# Designing a minibinder against the urease accessory protein UreD

The target was UreD from Actinomycetes, an accessory protein that helps urease mature. The sequence used may represent just one domain.

Target sequence: MTAHTLTTTPTRRPPGLYADVRDRPHSLRGTARITAIAEAGATRLSDLHGDGPLDPRRLRPRGAQARVCVVGAMNAPHNGDHLRIEVTVGPGADLRVTSATATVALPSPTPAPATLELFFSIAESARLHWLPKPLISAAGSDLHQETRIDLAPTARLLLSEHQILGRAHETTGRLTNRLTVQRCGRTLLDQRTAYGPGAPCWDGPAVLADYRTIGQLLLIDPTIQHPSEARLLDDDPARGHAVITPLPGPGRLLTAVAPDAAALRRHLYLGLENQTGESR

The starting design was a 92-residue minibinder: MDFRNRIILPDGTTLDIRDIDGRLAETPNYRVYYVRQAGTLLLQIFDRRPDPDDPDDPRWAAKLLIVPAELLANPESIIVVDPRRGDIRTVR

In silico complex, binder last:
């Protein structure tokens, strides 16, 4: 036991990208940036910047649409981490962002929660498809996720969220979310949810009951001219519940809860198919 | 399914779902969509009230709530809903 050896390590962290997560202190901080601009009838990625465990990578474009995959959030987020992804879609640009694997929120010795911030700005005549793999809330984790979206009047958005509460045979961590969508300087949606230990009423029969998967699909499309009625996507309650509703603007919100990931994927797939069919 | 229960929101607003099936109910503070699914009632509630902790941030808080069949079993029961907390209970 050599206490003097343990006290000589430098404590100052350099800013910027991190090459190896194992070299981090108890708290990791990182901001990734994706900027898409319209150019010559296509979309160019003018900024594609990774930071720490956040590694956005360019994929082959499809037509005018640029495509990005966020790869390998290895060991992130752990409790105490502060991660941010900033996406800017410039006028007339068309961007699709996916992820390679599920994001797993994990415990750590620190008592502080992790934060994951997703800040999107979508300009006039621009489109963002945000279609990540699921977020898994592992036992002992505590994650605060915030998604903030600013839309120009003619902006389009397709956003999916998949949340899995606990791995197989595992109790969930604590997951709090805020999804805020502003359009034309007015709030279109401000949704707050909380699940897991310490969250009031989170597993009550009116909220999740025994379901441990939650999904949403948010479509904003300025060509939607009148609200539709709410409807079911799947009438079989054995697969959970999924409802599409109008928004107080040019959009629709699918909300789903399901007994397992396969049932949830079915709800979200049917939602995507329904939105595509209506647009034509 | 014939749902006869009344739904009470935090501002005292009362929705009578007997006369509405899968429809919009709109009040100054709320926009409510509801959909029947077998013996349950699904409520998608948009709460338009400002956040009391941030009065300059007007809300369109969306919450999907599931009214389970046992709460609907007595058609004379009143369903009290707190959409911000996601809390549903009956008043006897």
């Amino acid at each position: 036991m050599t206490a003097h050896t343990l006290t000589t390590t430098p404590t100052r962290r350099p800013p910027g990208l991190y090459a190896d997560v194992r070299d981090r202190p108890h708290s990791l901080r990182g901001t990734a940036r994706i900027t898409a601009i319209a150019e010559a009838g296509a979309t160019r990625l003018s900024d594609l910047h990774g930071d720490g465990p956040l590694d956005p990578r360019r994929l082959r474009p499809r037509g005018a649409q640029a495509r990005v995959c966020v790869v390998g959030a290895m060991n992130a987020p752990h409790n105490g981490d502060h991660l941010r992804i900033e996406v800017t879609v410039g006028p007339g640009a068309d961007l699709r962002v996916t992820s390679a694997t599920a994001t797993v929120a994990l415990p750590s010795p620190t008592p502080a929660p992790a934060t994951l911030e997703l800040f999107f700005s979508i300009a006039e005549s621009a489109r963002l498809h945000w279609l990540p793999k699921p977020l898994i809330s592992a036992a002992g984790s505590d994650l605060h996720q915030e998604t903030r979206i600013d839309l120009a009047p003619t902006a389009r958005l397709l956003l999916s969220e998949h949340q899995i509460l606990g791995r197989a045979h595992e109790t969930t961590g604590r997951l709090t979310n805020r999804l805020t969508v502003q359009r034309c300087g007015r709030t279109l949606l401000d949704q707050r949810t909380a699940y897991g230990p310490g969250a009031p009423c989170w597993d009550g029969p009116a909220v999740l009951a025994d379901y441990r998967t939650i999904g949403q699909l948010l479509l904003i499309d300025p060509t939607i001219q009148h609200p539709s009625e709410a409807r079911l996507l799947d009438d079989d309650p054995a697969r959970g519940h999924a409802v599409i509703t109008p928004l107080p603007g040019p959009g629709r919100l699918l909300t789903a809860v399901a007994p397992d990931a396969a049932a949830l994927r079915r709800h979200l797939y049917l939602g995507l198919e329904n939105q595509t069919g209506e647009s034509r | 399914m014939d749902f006869r229960n009344r739904i009470i929101l935090p501002d005292g607003t009362t929705l009578d779902i007997r006369d509405i099936d899968g429809r919009l109910a709109e009040t100054p503070n709320y926009r409510v969509y509801y959909v029947r699914q077998a013996g349950t009632l699904l409520l998608q509630i948009f709460d338009r009230r400002p956040d009391p902790d941030d009065p300059d941030d007007p809300r369109w808080a969306a919450k999907l709530l599931i009214v389970p069949a046992e709460l609907l079993a007595n058609p004379e029961s009143i369903i009290v809903v707190d959409p911000r907390r996601g809390d549903i209970r009956t008043v006897r």

The site consisted of strands and neighbouring loops, mainly around target residues 186–192, 200–207 and 229–257. It offered hydrophobic side chains, polar groups and exposed backbone, which the binder met chiefly with its fourth, fifth and sixth strands.

All structures and outcomes here were computed, so each verdict reflects a prediction and no measured affinity.

## Round 1: Gln44Arg

Changing Gln44 to arginine, on the binder's fifth strand, gave a better predicted binder. Glutamine had rested against target Thr245 and hydrogen-bonded to Thr255. Arginine kept those contacts, added hydrogen bonds to target Thr245 and the Leu253 backbone, and lay against Leu253. Its length and multiple donors plausibly suited these oxygen atoms. The change was carried forward.

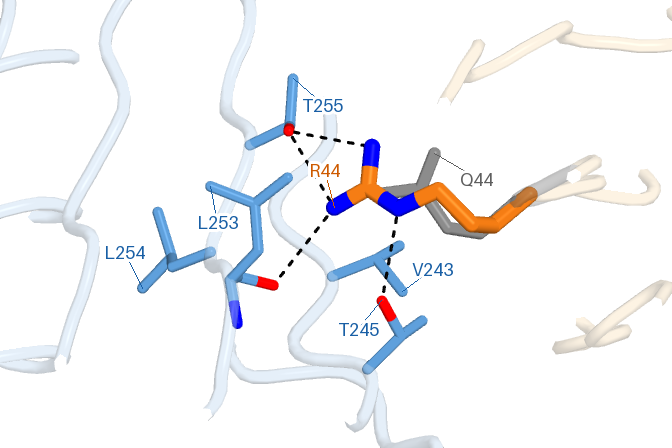
Gln44Arg near target Thr245, Leu253 and Thr255, with the old side chain gray, the new one orange and target residues blue. In every panel, a dashed line is a polar contact in that particular model; the text counts only contacts that most of the models share.

## Round 2: Arg84Ala

With loop residue Arg84 cut back to alanine, the design ranked higher. Neither side chain made lasting contact with the target, so the contacts did not explain the gain. Ala84 joined Arg44 in the best design so far.

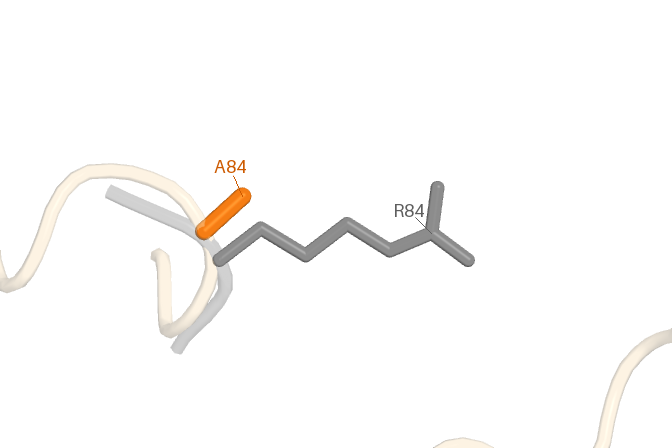
Arg84Ala, with no target residue near enough to be drawn.

## Round 3: Gln37His

Gln37His, on the fourth strand, made the design far less likely to bind, by the model. Glutamine had hydrogen-bonded to target His241 and the backbone of Asp234 and Gly240, while touching Leu232. Histidine retained only the Leu232 contact. Its rigid ring probably could not place polar atoms where the flexible amide had. Gln37 stayed.

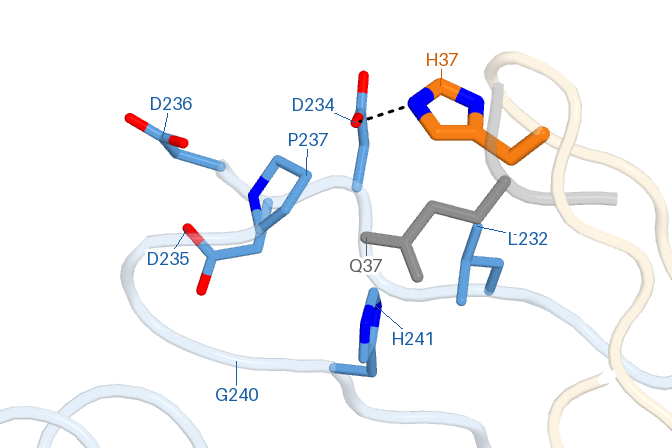
Gln37His beside target Leu232, Asp234, Gly240 and His241.

## Round 4: Arg44Asn

Asparagine in place of Arg44 ranked lower and was dropped. It still touched and hydrogen-bonded to target Thr245, but lost Thr255 and Leu253. The side chain was apparently too short to span them.

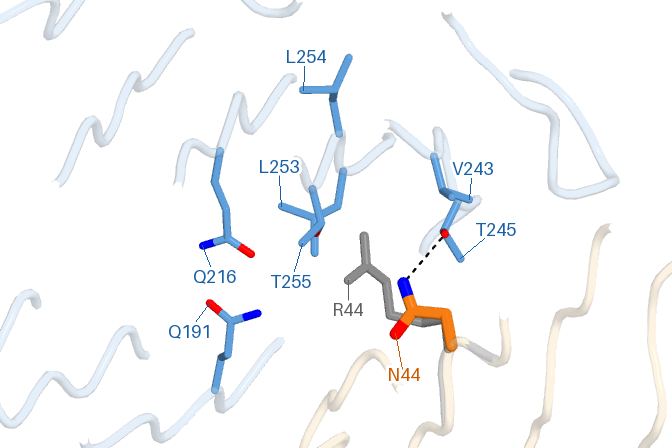
Arg44Asn among target Thr245, Leu253 and Thr255.

## Round 5: Arg44Gln

Returning Arg44 to glutamine left the ranking about level. Glutamine gave up target Leu253 and the hydrogen bond to Thr245, but reached Thr255, which asparagine had missed. That reach may have mattered more than arginine's extra bonds. The tie also cast doubt on the advantage seen in round 1, before Ala84 was present. Arg44 was retained.

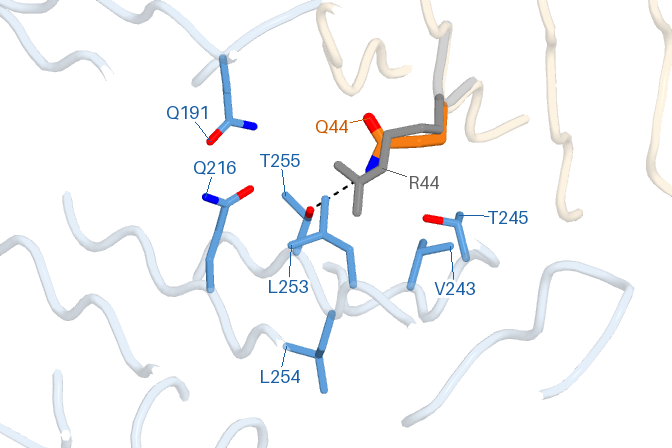
Arg44Gln with target Thr245, Leu253 and Thr255.

## Round 6: Tyr33Phe

Tyr33Phe, on the fourth strand, was predicted to destabilize the complex greatly. The ring still lay against target Thr245 and Pro246 but lost Ala230, and binder Gln37 lost its hydrogen bond to the target's Gly240 backbone. Tyrosine's hydroxyl had shown no hydrogen bond to the target, so it may have helped through fit, though the contacts only partly explained so large a drop. Tyr33 stayed.

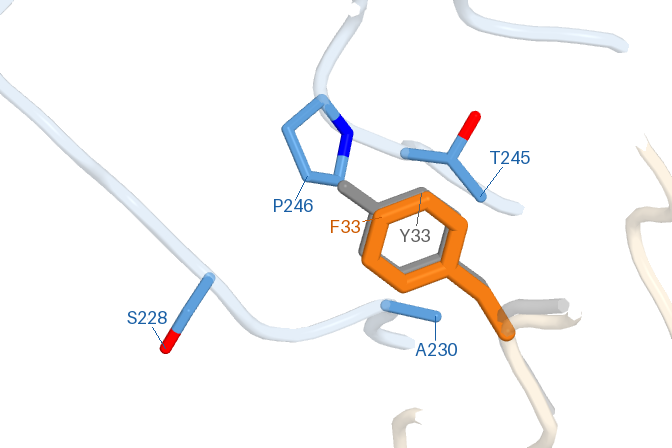
Tyr33Phe near target Ala230, Thr245 and Pro246.

## Round 7: Tyr34Phe and Trp60Phe

Together, Tyr34Phe and Trp60Phe made a poorer predicted binder. Position 34, on the fourth strand, lost only a glancing contact with target Ala230. Position 60, on the sixth, kept its backbone hydrogen bond with target Asp190, but its ring now met Thr187 instead of Pro248. Binder Arg44 also lost its bond to the target's Leu253 backbone. Giving up tryptophan's broad face against proline may have been costly, but the changes were not separated. Neither was kept.

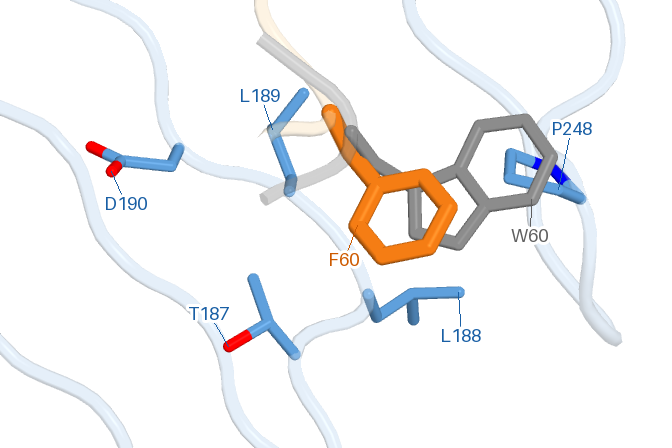
Trp60Phe with target Thr187, Asp190 and Pro248.

## Round 8: Arg85Tyr

The design ranked lower with tyrosine replacing loop residue Arg85. Arginine had only brushed target Pro200 and Cys201, and tyrosine held no contact at all. Elsewhere, binder Ile66 lost its packing against target Ala206, and binder Arg44 its bond to the target's Leu253 backbone. This suggested an indirect shift in the interface, and the change was discarded.

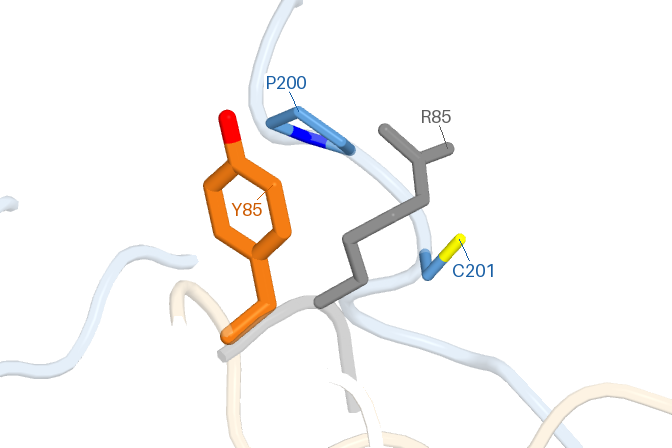
Arg85Tyr near target Pro200 and Cys201.

## Round 9: Leu64Phe and Val67Ile

Leu64Phe and Val67Ile, both on the sixth strand, were together predicted to stabilize the complex. Leucine had touched target Thr255, whereas phenylalanine covered Val243 as well. Position 67 made no persistent target contact before or after. Binder Pro68 also settled against target Pro205, and binder Asp56 and Asp57 gained contacts with target Arg186. A larger ring covering more nonpolar surface was a plausible explanation, although neither change was tested alone. Both entered the best design so far.

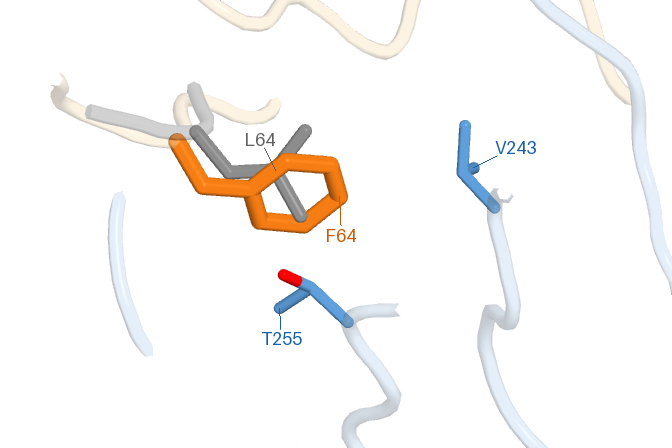
Leu64Phe beside target Val243 and Thr255.

## Round 10: Ala61Ser

Ala61Ser, on the sixth strand, made little difference to the ranking. Both residues merely grazed target Asp190, and the added hydroxyl found no partner on the target. Alanine remained.

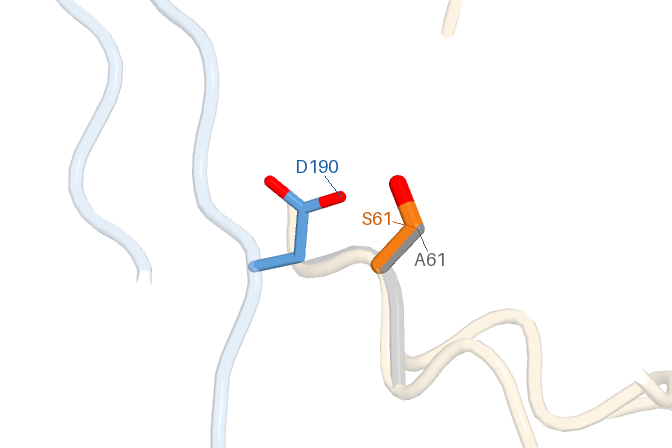
Ala61Ser next to target Asp190.

## Round 11: Gln37Ala and Ile66Arg

Combining Gln37Ala with Ile66Arg gave a far poorer predicted binder, which the model could not place reliably. Alanine removed the amide that had bonded to target Asp234, Gly240 and His241. Ile66, on the sixth strand, had paired its backbone with target Ala206 and nestled against Ala206 and His241, a spot that might not accommodate a long, charged side chain. Either change could have been responsible, and both were dropped.

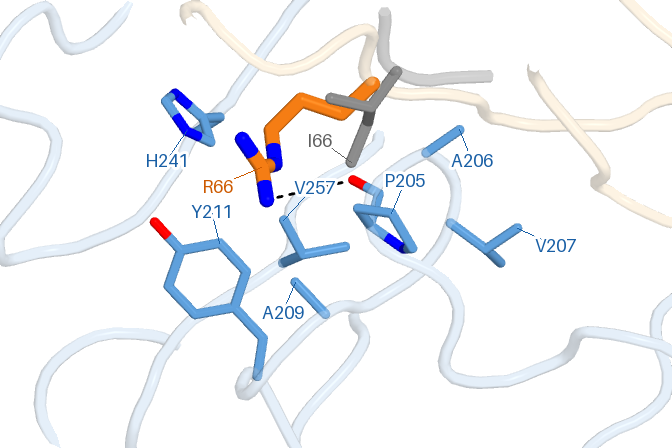
Ile66Arg near target Ala206, Val207 and His241.

## Round 12: Arg23Lys and Asp57Lys

The loop changes Arg23Lys and Asp57Lys left the design about as likely to bind, by the model. Position 23 lost faint contacts with target Glu229 and Ala230. Lys57 still touched target Arg186, but exchanged aspartate's hydrogen bonds to Thr187 for one to the Gly185 backbone. Tolerance of a charge reversal suggested an adaptable edge of the interface. Neither change was adopted.

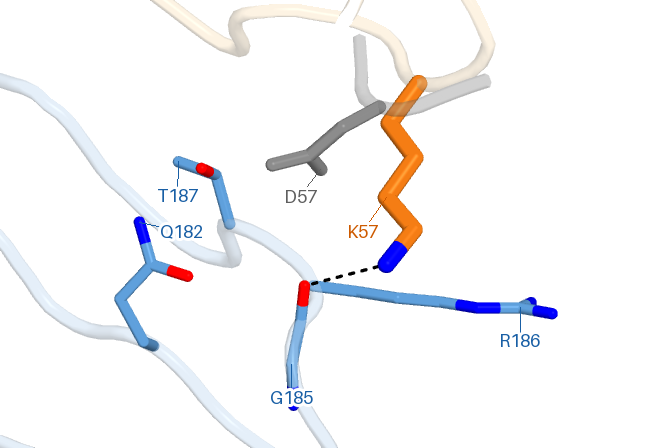
Asp57Lys alongside target Gly185, Arg186 and Thr187.

## Round 13: Arg44Lys

Lysine at position 44 ranked far lower than arginine, and its binding arrangement was too uncertain to interpret. Arginine had linked target Thr245, Leu253 and Thr255. Since neutral glutamine had served about as well and lysine kept the charge, positive charge was apparently not the requirement. A flat hydrogen-bonding group with enough reach fitted all the results better. Arg44 stayed.

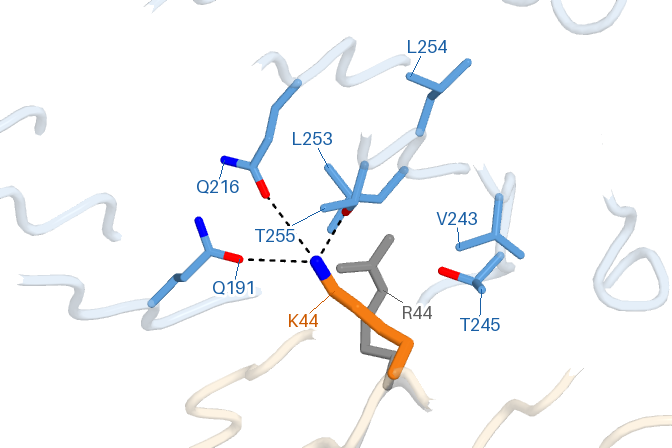
Arg44Lys among target Thr245, Leu253 and Thr255.

## Round 14: Arg59Asn

The ranking held roughly steady when loop residue Arg59 became asparagine. Both made only marginal contact with target Thr187 and Asp190. Nearby, binder Asp57 traded its hydrogen bonds to target Thr187 for a salt bridge with Arg186, again suggesting that this loop had alternatives. The change was not kept.

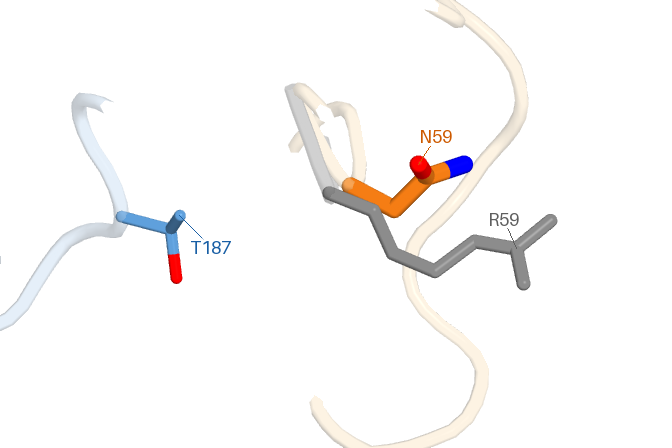
Arg59Asn near target Thr187.

## Round 15: Pro58Ile and Ala62Lys

With Pro58Ile and Ala62Lys, the design was much less likely to bind, by the model, and no dependable complex emerged. Pro58, in a loop, had only skimmed target Arg186 and Thr187. Ala62, on the sixth strand, had lain against target Gln191 and shared a backbone hydrogen bond with Asp190. Lysine may have crowded that pairing, or losing proline may have loosened the loop. Both changes were discarded.

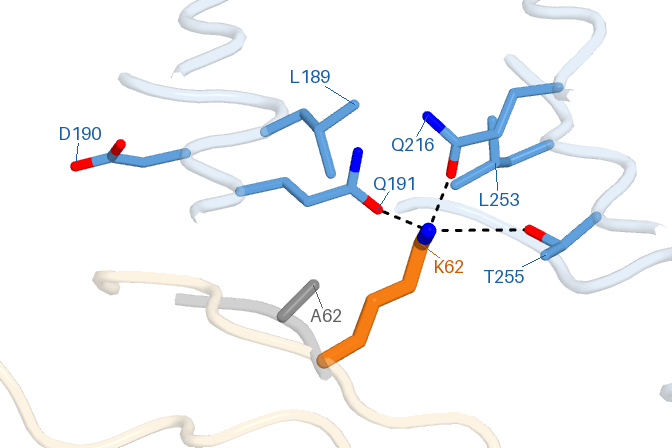
Ala62Lys with target Leu189, Asp190 and Gln191.

## Round 16: Tyr33Ala

Tyr33Ala ranked far lower, with no trustworthy placement on the target. Alanine removed the ring that had covered target Ala230, Thr245 and Pro246. Taken with the phenylalanine result, this suggested that the position needed the whole tyrosine side chain, which was retained.

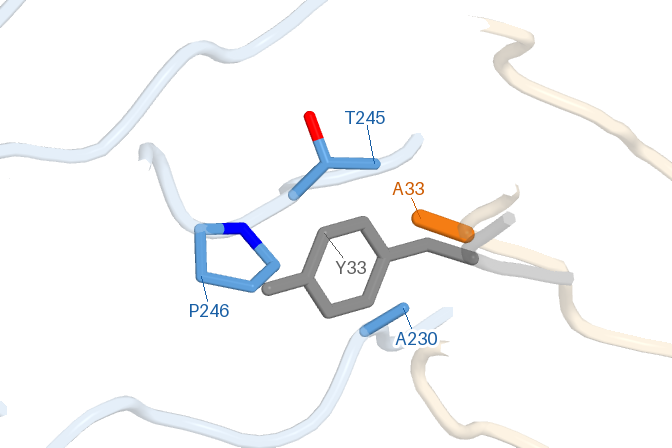
Tyr33Ala beside target Ala230, Thr245 and Pro246.

## Round 17: Phe46Leu

Phe46Leu, on the fifth strand, was predicted to destabilize the complex severely, leaving the binder's position unresolved. Phenylalanine had rested against target Leu247 and Pro248. Leucine is also hydrophobic, so the ring's size and flat shape probably mattered. Phe46 stayed.

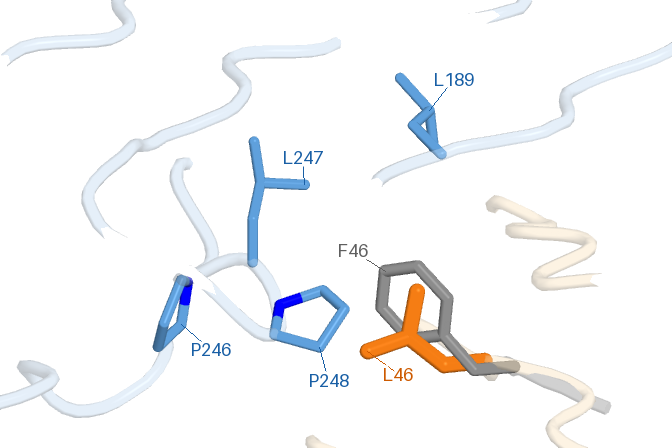
Phe46Leu, laid onto the earlier design's pose, near target Leu189, Pro246, Leu247 and Pro248.

## The final design

The best design overall came from round 9 and carried Gln44Arg, Leu64Phe, Val67Ile and Arg84Ala. It ranked far higher than the start, and its interface was predicted with confidence.

Final sequence: MDFRNRIILPDGTTLDIRDIDGRLAETPNYRVYYVRQAGTLLLRIFDRRPDPDDPDDPRWAAKFLIIPAELLANPESIIVVDPARGDIRTVR

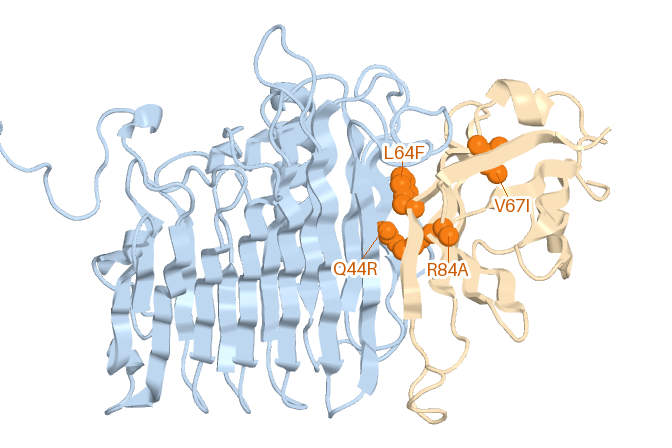
The final complex, with the target pale blue, the binder pale orange and side chains that differ from the start as orange spheres.

## What this target wanted from a binder

The predictions favored aromatic side chains against the target's 243–248 stretch: binder Tyr33 on target Thr245 and Pro246, and binder Phe46 on target Leu247 and Pro248. Binder Trp60 against target Pro248 and binder Phe64 over target Val243 and Thr255 fitted the pattern, although their evidence came from paired changes.

Polar positions called for reach and shape. The model preferred glutamine at binder position 37, bonding to target His241 and the nearby loop backbone, and arginine or glutamine at binder position 44, reaching target Thr255. Backbone hydrogen bonds joined binder Trp60 and Ala62 to target Asp190, and binder Ile66 to target Ala206.

The predictions disfavored histidine at binder position 37, asparagine or lysine at 44, smaller side chains at 33 and 46, and tyrosine at 85. Long, charged residues at 62 and 66 were suspect, though never tested alone. Binder positions 23, 57, 59 and 61 tolerated the changes tried, and alanine was favored at 84 for reasons the contacts did not reveal.